The target was proteasome assembly chaperone 3, from Bilateria; the sequence shown may be one domain of it.

Target sequence: MMEVQSTYPITKKGAVLLDGKHVDVALTTFEDRFLLVITQYQKFGTLVHVTRDNLPLDKREEIYSTRVLLGNDEPVTHVFARNIAKHVLKTHSKPLLLSIALEDYTPQVMKGIEKVIQDYLI

Starting binder, the first parent: MDEEELEEELKEKTSEELEELIEILEEIYKALKNLPDDGSFEGVMESAEKALKIAKKILKKKKKKKK

Here is the predicted structure of the unmutated complex.
């Protein structure tokens, strides 16, 4: 039996408490892209554009190109964006737009947010 | 990032970078505007709207210099 899904945009939202800090997450799926907003303090944050590159020459590598458009351009920003994209773009070739407003990028906070995304997206 | 830091960073962007940011900020605003209103993302919408106004103002000034 086949089901046809034709209505975009679709937004799912959630919240999680990590290390005593409240984080709100909203994932909007458009026909041509994903938009993911992650915020602890009710502002948009660092904007990151992520694309998945599939290079035929490299059989098993997934390459995620990350570009900070606005805000904090630190290595941890790119690492977090790539980790999110590995989940969101695993089966999709759409670009991912991230808005990340976090006080701290501790491993526990980042992994907890990734789990919330997995639970609502996939 | 507060508004003063945001404006300073936006002033350093090229016209092309600002055009891209404006498109993205508009998408953020539109996506969040259509959510059922429970207030969870109201602040994000407000900050995106403020950033849009600043970016458009700066872009307009840069386009005047090209003329």
């Amino acid at each position: 039996m086949m089901e046809v899904q034709s209505t975009y945009p679709i937004t799912k939202k959630g919240a999680v408490l990590l290390d005593g800090k409240h984080v709100d997450v909203a994932l909007t799926t458009f026909e041509d892209r994903f938009l993911l907003v992650i915020t602890q303090y009710q502002k948009f944050g660092t904007l990151v554009h992520v694309t998945r590159d599939n290079l035929p020459l490299d059989k098993r590598e997934e390459i995620y190109s990350t570009r900070v458009l606005l805000g904090n351009d630190e290595p941890v920003t790119h690492v977090f964006a790539r980790n999110i994209a590995k989940h969101v773009l695993k089966t999709h070739s759409k670009p991912l737009l991230l808005s990340i407003a976090l006080e701290d990028y501790t491993p526990q906070v980042m992994k907890g947010i990734e789990k919330v995304i997995q639970d609502y997206l996939i | 990032m507060d508004e003063e830091e945001l404006e300073e960073e936006l002033k350093e962007k090229t016209s092309e970078e600002l055009e891209e940011l404006i498109e993205i900020l508009e998408e953020i605003y539109k996506a969040l505007k259509n959510l059922p209103d429970d207030g969870s993302f109201e602040g994000v919408m407000e900050s995106a709207e403020k950033a849009l106004k600043i970016a458009k103002k700066i872009l307009k000034k840069k386009k005047k210099k090209k003329k």

Both the structures and the effects described here were computational predictions, judged at the binding interface; none of them was measured.

## N34Q

The N34Q variant left the modelled interface about where it was, so the parent stayed in place. Asn34 sat in the loop after the binder's second helix and had no lasting contact with the target. Gln34, one carbon longer, only brushed the target's Pro9. Nearby, binder Leu35 gained packing against the target's Lys13, and the backbones of Ser40 and Gly43 each hydrogen-bonded to the target's Gln42. The replacement exchanged one polar amide for another at the edge of the interface, which may be why so little changed.

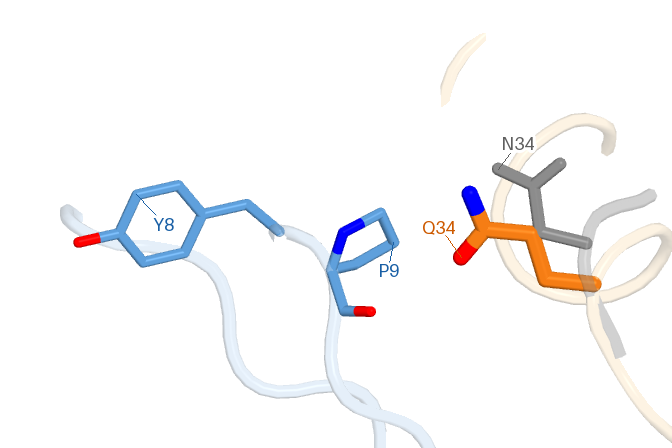
The N34Q replacement, with the old side chain in gray, the new one in orange and the target's Tyr8 and Pro9 in blue. Here and below, any dashes link polar atoms that lie close in one sampled model; some don't hold up in repeat predictions, and the text doesn't count them.

## I28T

With I28T the modelled interface deteriorated, and the parent was kept. Ile28, in the second helix, packed against the target's Leu35. Thr28 still met that leucine, but binder Ala51, in the third helix, lost its packing against the target's Phe44. Threonine is smaller and more polar than isoleucine, so it probably offered the target's hydrophobic surface less to hold.

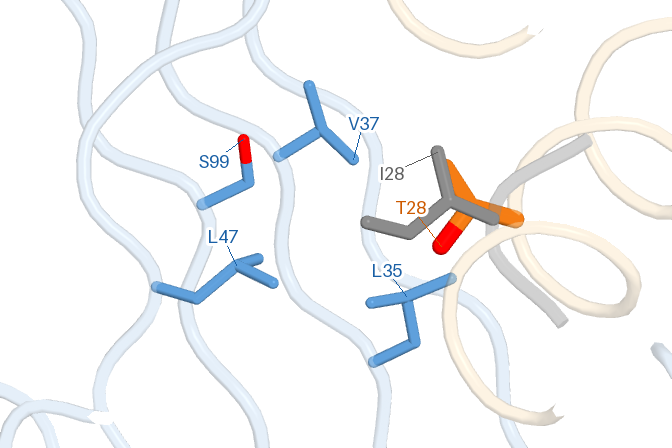
The I28T replacement beside the target's Leu35, Val37, Leu47 and Ser99.

## A31T + F41Q

The variant carrying A31T + F41Q was expected to reduce affinity, and it was not carried forward. Ala31, near the end of the second helix, had packed against the target's Thr28; Thr31 met the target's Phe30 instead. Phe41, in the loop before the third helix, had covered a broad patch of the target: Lys13, Asp24, Val25, Ala26, Val37 and Thr39. Gln41 made only light contact with Thr11, Lys13, Ala26 and Thr28. Binder Val44 also lost its contact with the target's Thr39, and the Ser47 side chain lost its hydrogen bond to the backbone of the target's Phe44. A polar amide probably replaces an aromatic ring poorly on such a patch, though the pair does not show how much each replacement contributed.

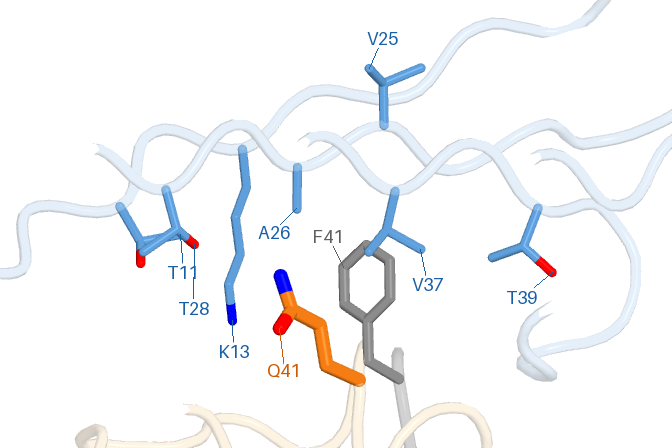
The F41Q replacement, with the target's Thr11, Lys13, Val25, Ala26, Thr28, Val37 and Thr39.

## L10P + L35F

L10P + L35F gave a variant whose modelled interface deteriorated, and the parent remained. Leu10, in the first helix, packed against the target's Leu70, whereas Pro10 had no steady contact. Its neighbor Glu9 lost both its packing against Leu70 and its hydrogen bond to the backbone of the target's Gly71. In the loop, Phe35 kept Leu35's contact with the target's Thr11 and added Ala26. Binder Ile28 gained contacts with the target's Phe44 and Leu47, while Ala31 lost Thr28. Proline is generally a poor fit within a helix, which may account for the losses around position 10, but the share due to L35F stayed unknown.

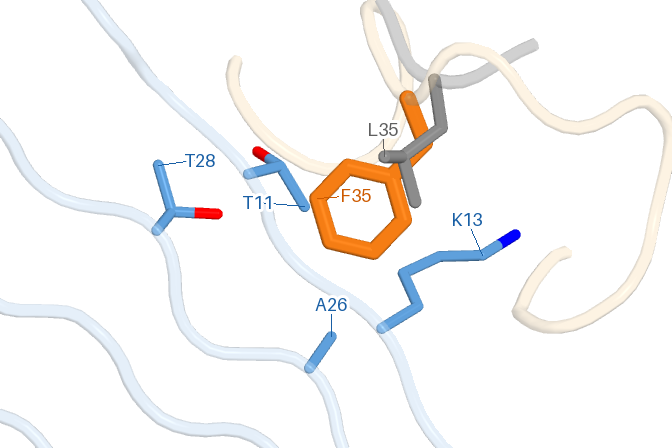
The L35F replacement near the target's Thr11, Lys13, Ala26 and Thr28.

## L35F + F41I

Combining L35F + F41I was predicted to reduce affinity, so the parent did not change. Phe35 packed against the target's Thr11 and Lys13, one residue more than Leu35 had reached. Ile41, by contrast, kept only a faint contact with the target's Ala26 in place of the wide patch under Phe41. Binder Ile28 gained the target's Leu97, but Leu21 lost Leu69, Ala51 lost Phe44, and Ser47 lost its hydrogen bond to the Phe44 backbone. Isoleucine is hydrophobic but smaller than phenylalanine and lacks its ring, so it may have been unable to cover the same patch. L35F could also have played a part.

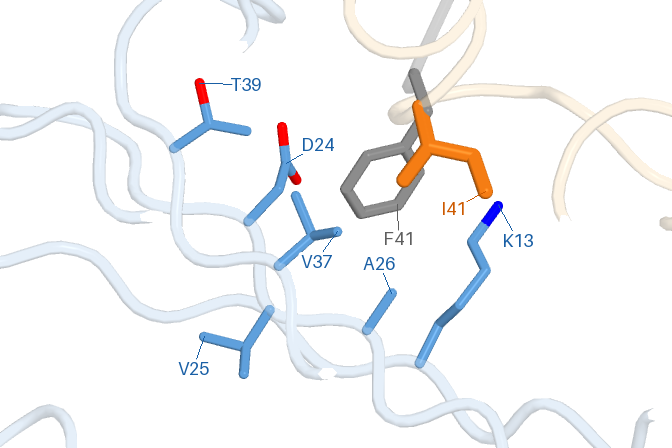
The F41I replacement, with the target's Lys13, Asp24, Val25, Ala26, Val37 and Thr39.

## L6Y + I28Q

The L6Y + I28Q variant came out worse at the modelled interface, and the parent was retained. Leu6, in the first helix, had packed against the target's Leu70; Tyr6 met both Phe44 and Leu70. Gln28 kept the contact with the target's Leu35, added Phe44 and hydrogen-bonded to Ser99. Binder Ala48 also gained Phe44, while Phe41 lost Lys13. On contacts alone this looked like a gain, so they do not explain the decline. One possibility is that a polar amide was costly to bury where Ile28 had been, but the two replacements were not separated.

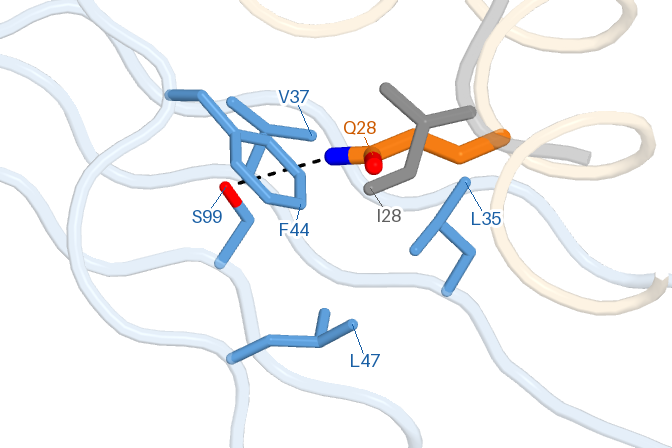
The I28Q replacement, surrounded by the target's Leu35, Val37, Phe44, Leu47 and Ser99.

## D38E

D38E made little difference to the modelled interface, and the parent stayed as it was. Asp38, in the loop before the third helix, formed a salt bridge with the target's Lys13. Glu38 carried the same charge on a longer side chain, yet had no steady contact with the target. Elsewhere, binder Glu27 gained packing against the target's Arg33. The near-equal result suggests that the Lys13 salt bridge added little to the predicted strength.

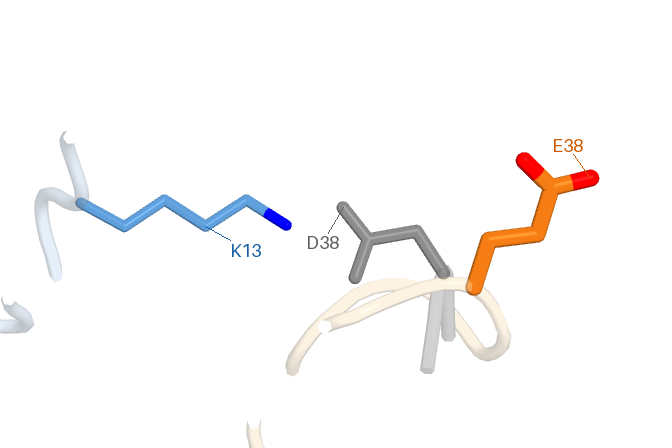
The D38E replacement and the target's Lys13.

## L25F

L25F improved the modelled interface, and this variant became the new parent. Leu25, in the second helix, had packed against the target's Phe44. Phe25 kept that contact and also reached Leu70. Around it, binder Glu20 gained packing against the target's Leu69, Glu27 gained Arg33, and the Ala31 backbone hydrogen-bonded to Thr11. There were losses too: Leu10 let go of Leu70, Leu21 of Leu69, and Phe41 of Thr39. The larger aromatic side chain probably suited a site lined by a phenylalanine and a leucine, and here the replacement was tested alone.

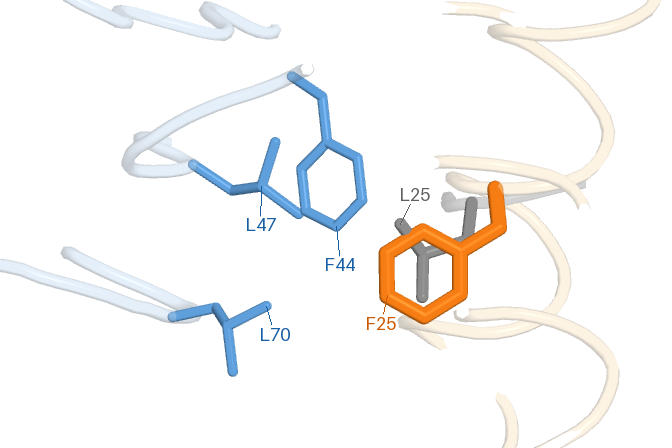
The L25F replacement between the target's Phe44, Leu47 and Leu70.

## F25L + D38V

F25L + D38V was expected to reduce affinity relative to the new parent, which was kept. Leu25 held on to the target's Phe44 but lost Leu70. Val38 only grazed the target's Lys13, where Asp38 had formed a salt bridge. Binder Leu21 regained Leu69, the Asp37 backbone hydrogen-bonded to the target's Lys13, and Ser40 hydrogen-bonded to Asp24. Against that, Glu20 lost Leu69 and the Ala31 backbone lost its hydrogen bond to Thr11. F25L simply undid the preceding gain, so that half of the pair would be expected to weaken the interface. Whether D38V, which removed a charge facing a lysine, added to the loss cannot be told.

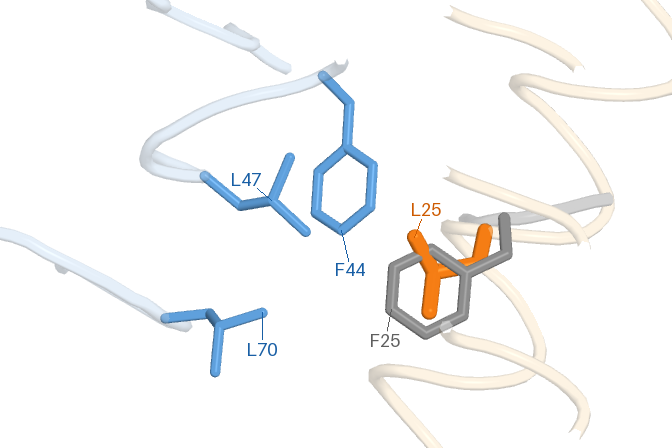
The F25L replacement, with the target's Phe44, Leu47 and Leu70.

## G43N

In the G43N variant the modelled interface deteriorated, and the parent was unchanged. Gly43, at the start of the third helix, lay lightly against the target's Gln42 and Lys43. Asn43 packed against Gln42 and hydrogen-bonded to it, a closer local contact. Binder Ile28 also gained Phe44, and Phe41 gained Thr39. Other contacts went: Leu6 with Phe44, Leu21 with Leu70, and Ser47 with Lys43. The added side chain may have needed room that glycine had left free, offsetting its new hydrogen bond.

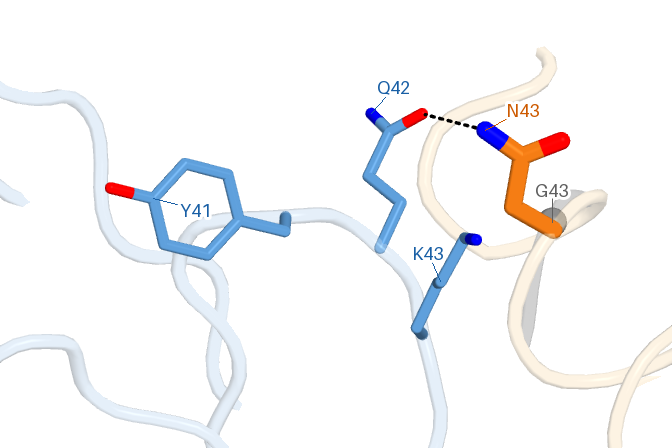
The G43N replacement near the target's Tyr41, Gln42 and Lys43.

## E20D + G39D

E20D + G39D left the predicted strength about level, and the parent was not replaced. Glu20, in the second helix, formed a salt bridge with the target's Arg67 and packed against Leu69; Asp20 kept neither. Aspartate is one carbon shorter, which probably left it out of reach. In the loop, Asp39 rested lightly on the target's Gln42, much as Gly39 had. Binder Leu35 lost its contact with Lys13. The salt bridge to Arg67 may therefore matter little, unless G39D made up for its loss.

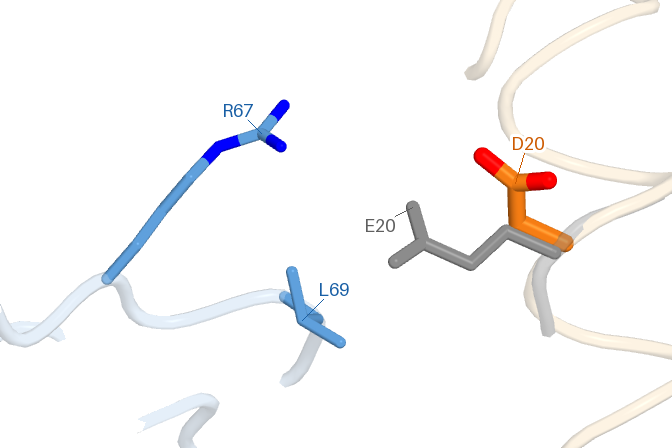
The E20D replacement facing the target's Arg67 and Leu69.

## S40N

S40N produced no clear change in the modelled interface, and the parent carried on. Ser40, in the loop before the third helix, used its backbone to hydrogen-bond to the target's Gln42. Asn40 lost that bond and packed against the target's Asp24 instead. Binder Glu20 lost Leu69 and Leu35 lost Lys13. One polar residue had replaced another, trading one polar partner on the target for a different one, which may explain the near-balance.

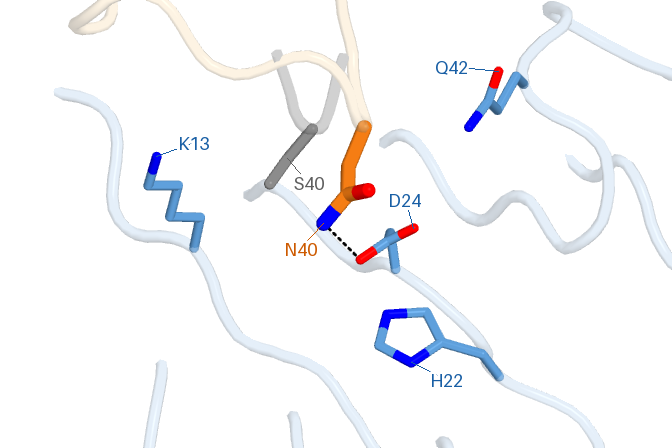
The S40N replacement, with the target's Lys13, His22, Asp24 and Gln42.

## E9Q + A31G

E9Q + A31G improved the modelled interface, and the variant took over as parent. In the first helix, Gln9 kept both of Glu9's contacts: packing against the target's Leu70 and a side-chain hydrogen bond to the backbone of Gly71. In the second helix, Gly31 kept the backbone hydrogen bond to the target's Thr11 but lost Ala31's packing against Thr28 and Phe30. Binder Met1 newly packed against Leu70 and Gly71, and Ile28 gained Phe44, while Glu27 lost its packing against Arg33. The contacts do not show which replacement helped, and neither was tried alone.

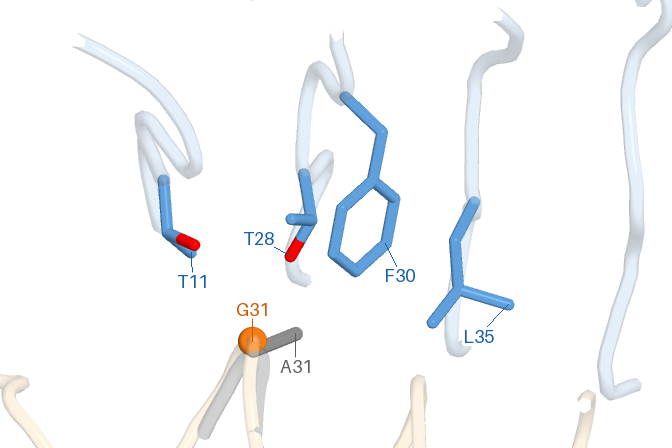
The A31G replacement beside the target's Thr11, Thr28, Phe30 and Leu35.

## N34Q + S47T

The N34Q + S47T variant was predicted to bind about as well as the parent, which was kept. This time the Gln34 side chain packed against the target's Pro9 and hydrogen-bonded to its backbone. Thr47, in the third helix, kept the contact with Phe44 but lost Lys43 and the hydrogen bond to the Phe44 backbone. Three further contacts appeared: a backbone pairing of Met1 with Phe44, a hydrogen bond from the Gly39 backbone to Gln42, and packing of Phe41 against Thr39. Binder Val44, however, lost Val37, Lys43 and Phe44. Gains and losses may simply have offset each other.

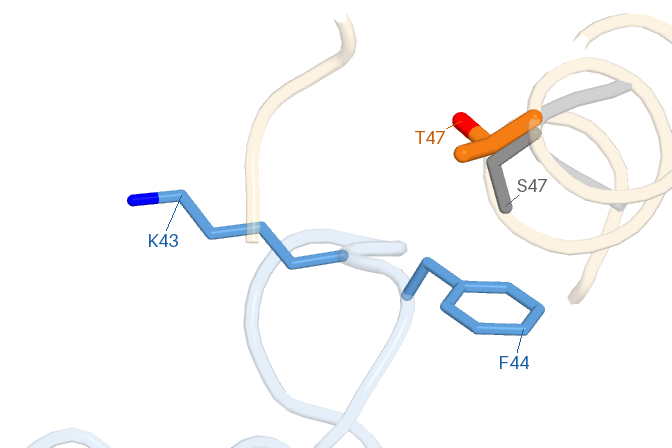
The S47T replacement and the target's Lys43 and Phe44.

## E27T + D38N

E27T + D38N kept the modelled interface roughly even, so the parent stood. Glu27, in the second helix, packed against the target's Phe30 and formed a salt bridge with Arg33, but also lay near the like-charged Asp32. Thr27 kept only Phe30. Asn38 lightly touched the target's Lys13, without the salt bridge of Asp38. Binder Leu21 gained Leu69, Lys30 gained Phe30, and the Gly31 backbone hydrogen-bonded to Thr28, while Ile28 lost Phe44. Removing the charge at position 27 gave up an attraction but also a repulsion, which may have limited the net effect.

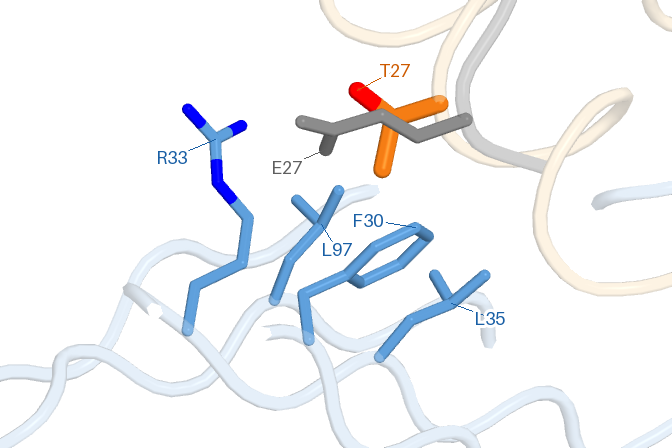
The E27T replacement, with the target's Phe30, Arg33, Leu35 and Leu97.

## G43A

G43A caused a large deterioration in the modelled interface, and the parent was retained. Ala43 packed against the target's Gln42, where Gly43 had made only slight contact with Gln42 and Lys43. Binder Glu27 gained Arg33, Lys30 gained Phe30 and Phe41 gained Thr39; the one listed loss was Ile28's contact with Phe44. These changes do not account for so steep a fall. As with G43N, the added side chain may have crowded the site, but size alone does not explain why the smaller alanine fared so badly.

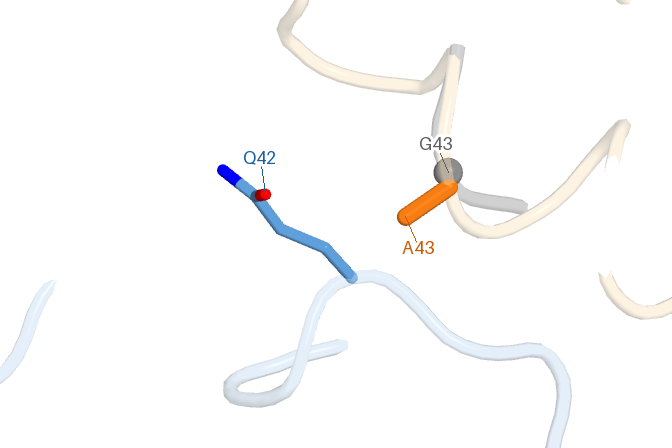
The G43A replacement at the target's Gln42.

## E23Y

E23Y had almost no net effect on predicted affinity, and the parent was left unchanged. Glu23, in the second helix, formed a salt bridge with the target's Arg33. Tyr23, which carries no matching charge, made only slight contact with Asp32 and Arg33. Binder Ile28 also lost Phe44. The level result suggests that this salt bridge, too, contributed little.

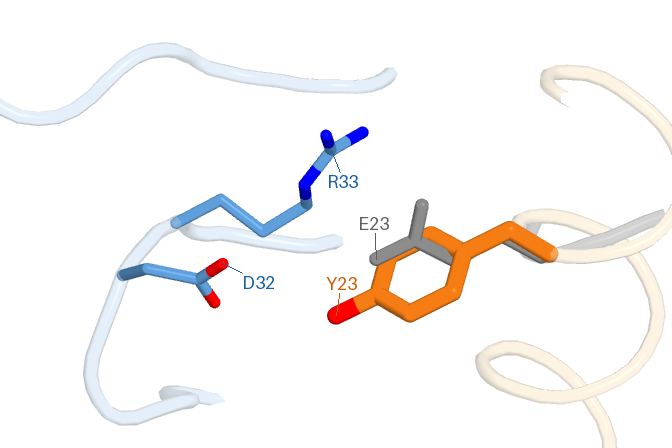
The E23Y replacement near the target's Asp32 and Arg33.

## The best design

The last parent, which was the best design overall, combined L25F with E9Q + A31G. Its modelled interface was far better than that of the starting binder, and the prediction was a confident one.

Final binder: MDEEELEEQLKEKTSEELEELIEIFEEIYKGLKNLPDDGSFEGVMESAEKALKIAKKILKKKKKKKK

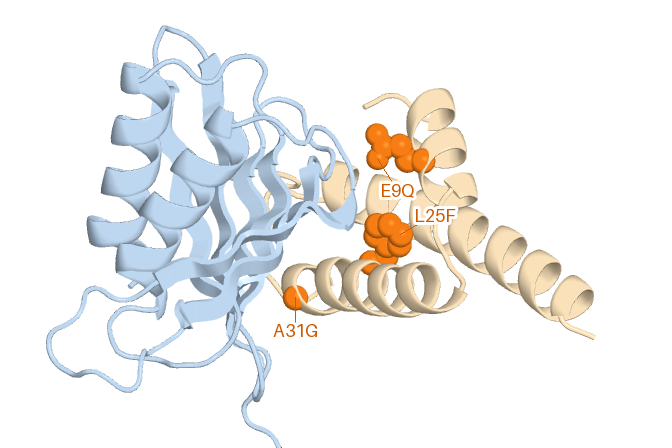
The whole final complex, with the target in pale blue, the binder in pale orange and the side chains that differ from the start as orange spheres.

## What this target wants from a binder

The predictions favored hydrophobic side chains against the target's Phe44, Leu70 and Leu35. Position 25 gave the clearest lesson: phenylalanine, reaching both Phe44 and Leu70, outdid leucine. Position 28 favored isoleucine; threonine alone weakened the interface, and glutamine did no better, though it came with L6Y.

Position 41 appeared to need a large aromatic residue over the patch from Lys13 to Val37. Glutamine and isoleucine both went with losses there, but each arrived with another replacement. Position 10 probably prefers leucine to proline, with the same reservation.

Position 43 favored glycine. Asparagine and alanine were each tried alone, and both were worse despite closer contact with Gln42. Glutamine at 9 and glycine at 31 are worth keeping together, since their separate effects are unknown.

Charged and polar positions at the rim were more forgiving. Single replacements at 23, 34, 38 and 40 changed little, and so did pairs involving 20, 27 and 47. Salt bridges to the target's Lys13, Arg33 and Arg67 therefore look like lesser contributors than the hydrophobic core. The predictions advise against polar residues at 28, any added side chain at 43, and judging a replacement only by the contacts it gains.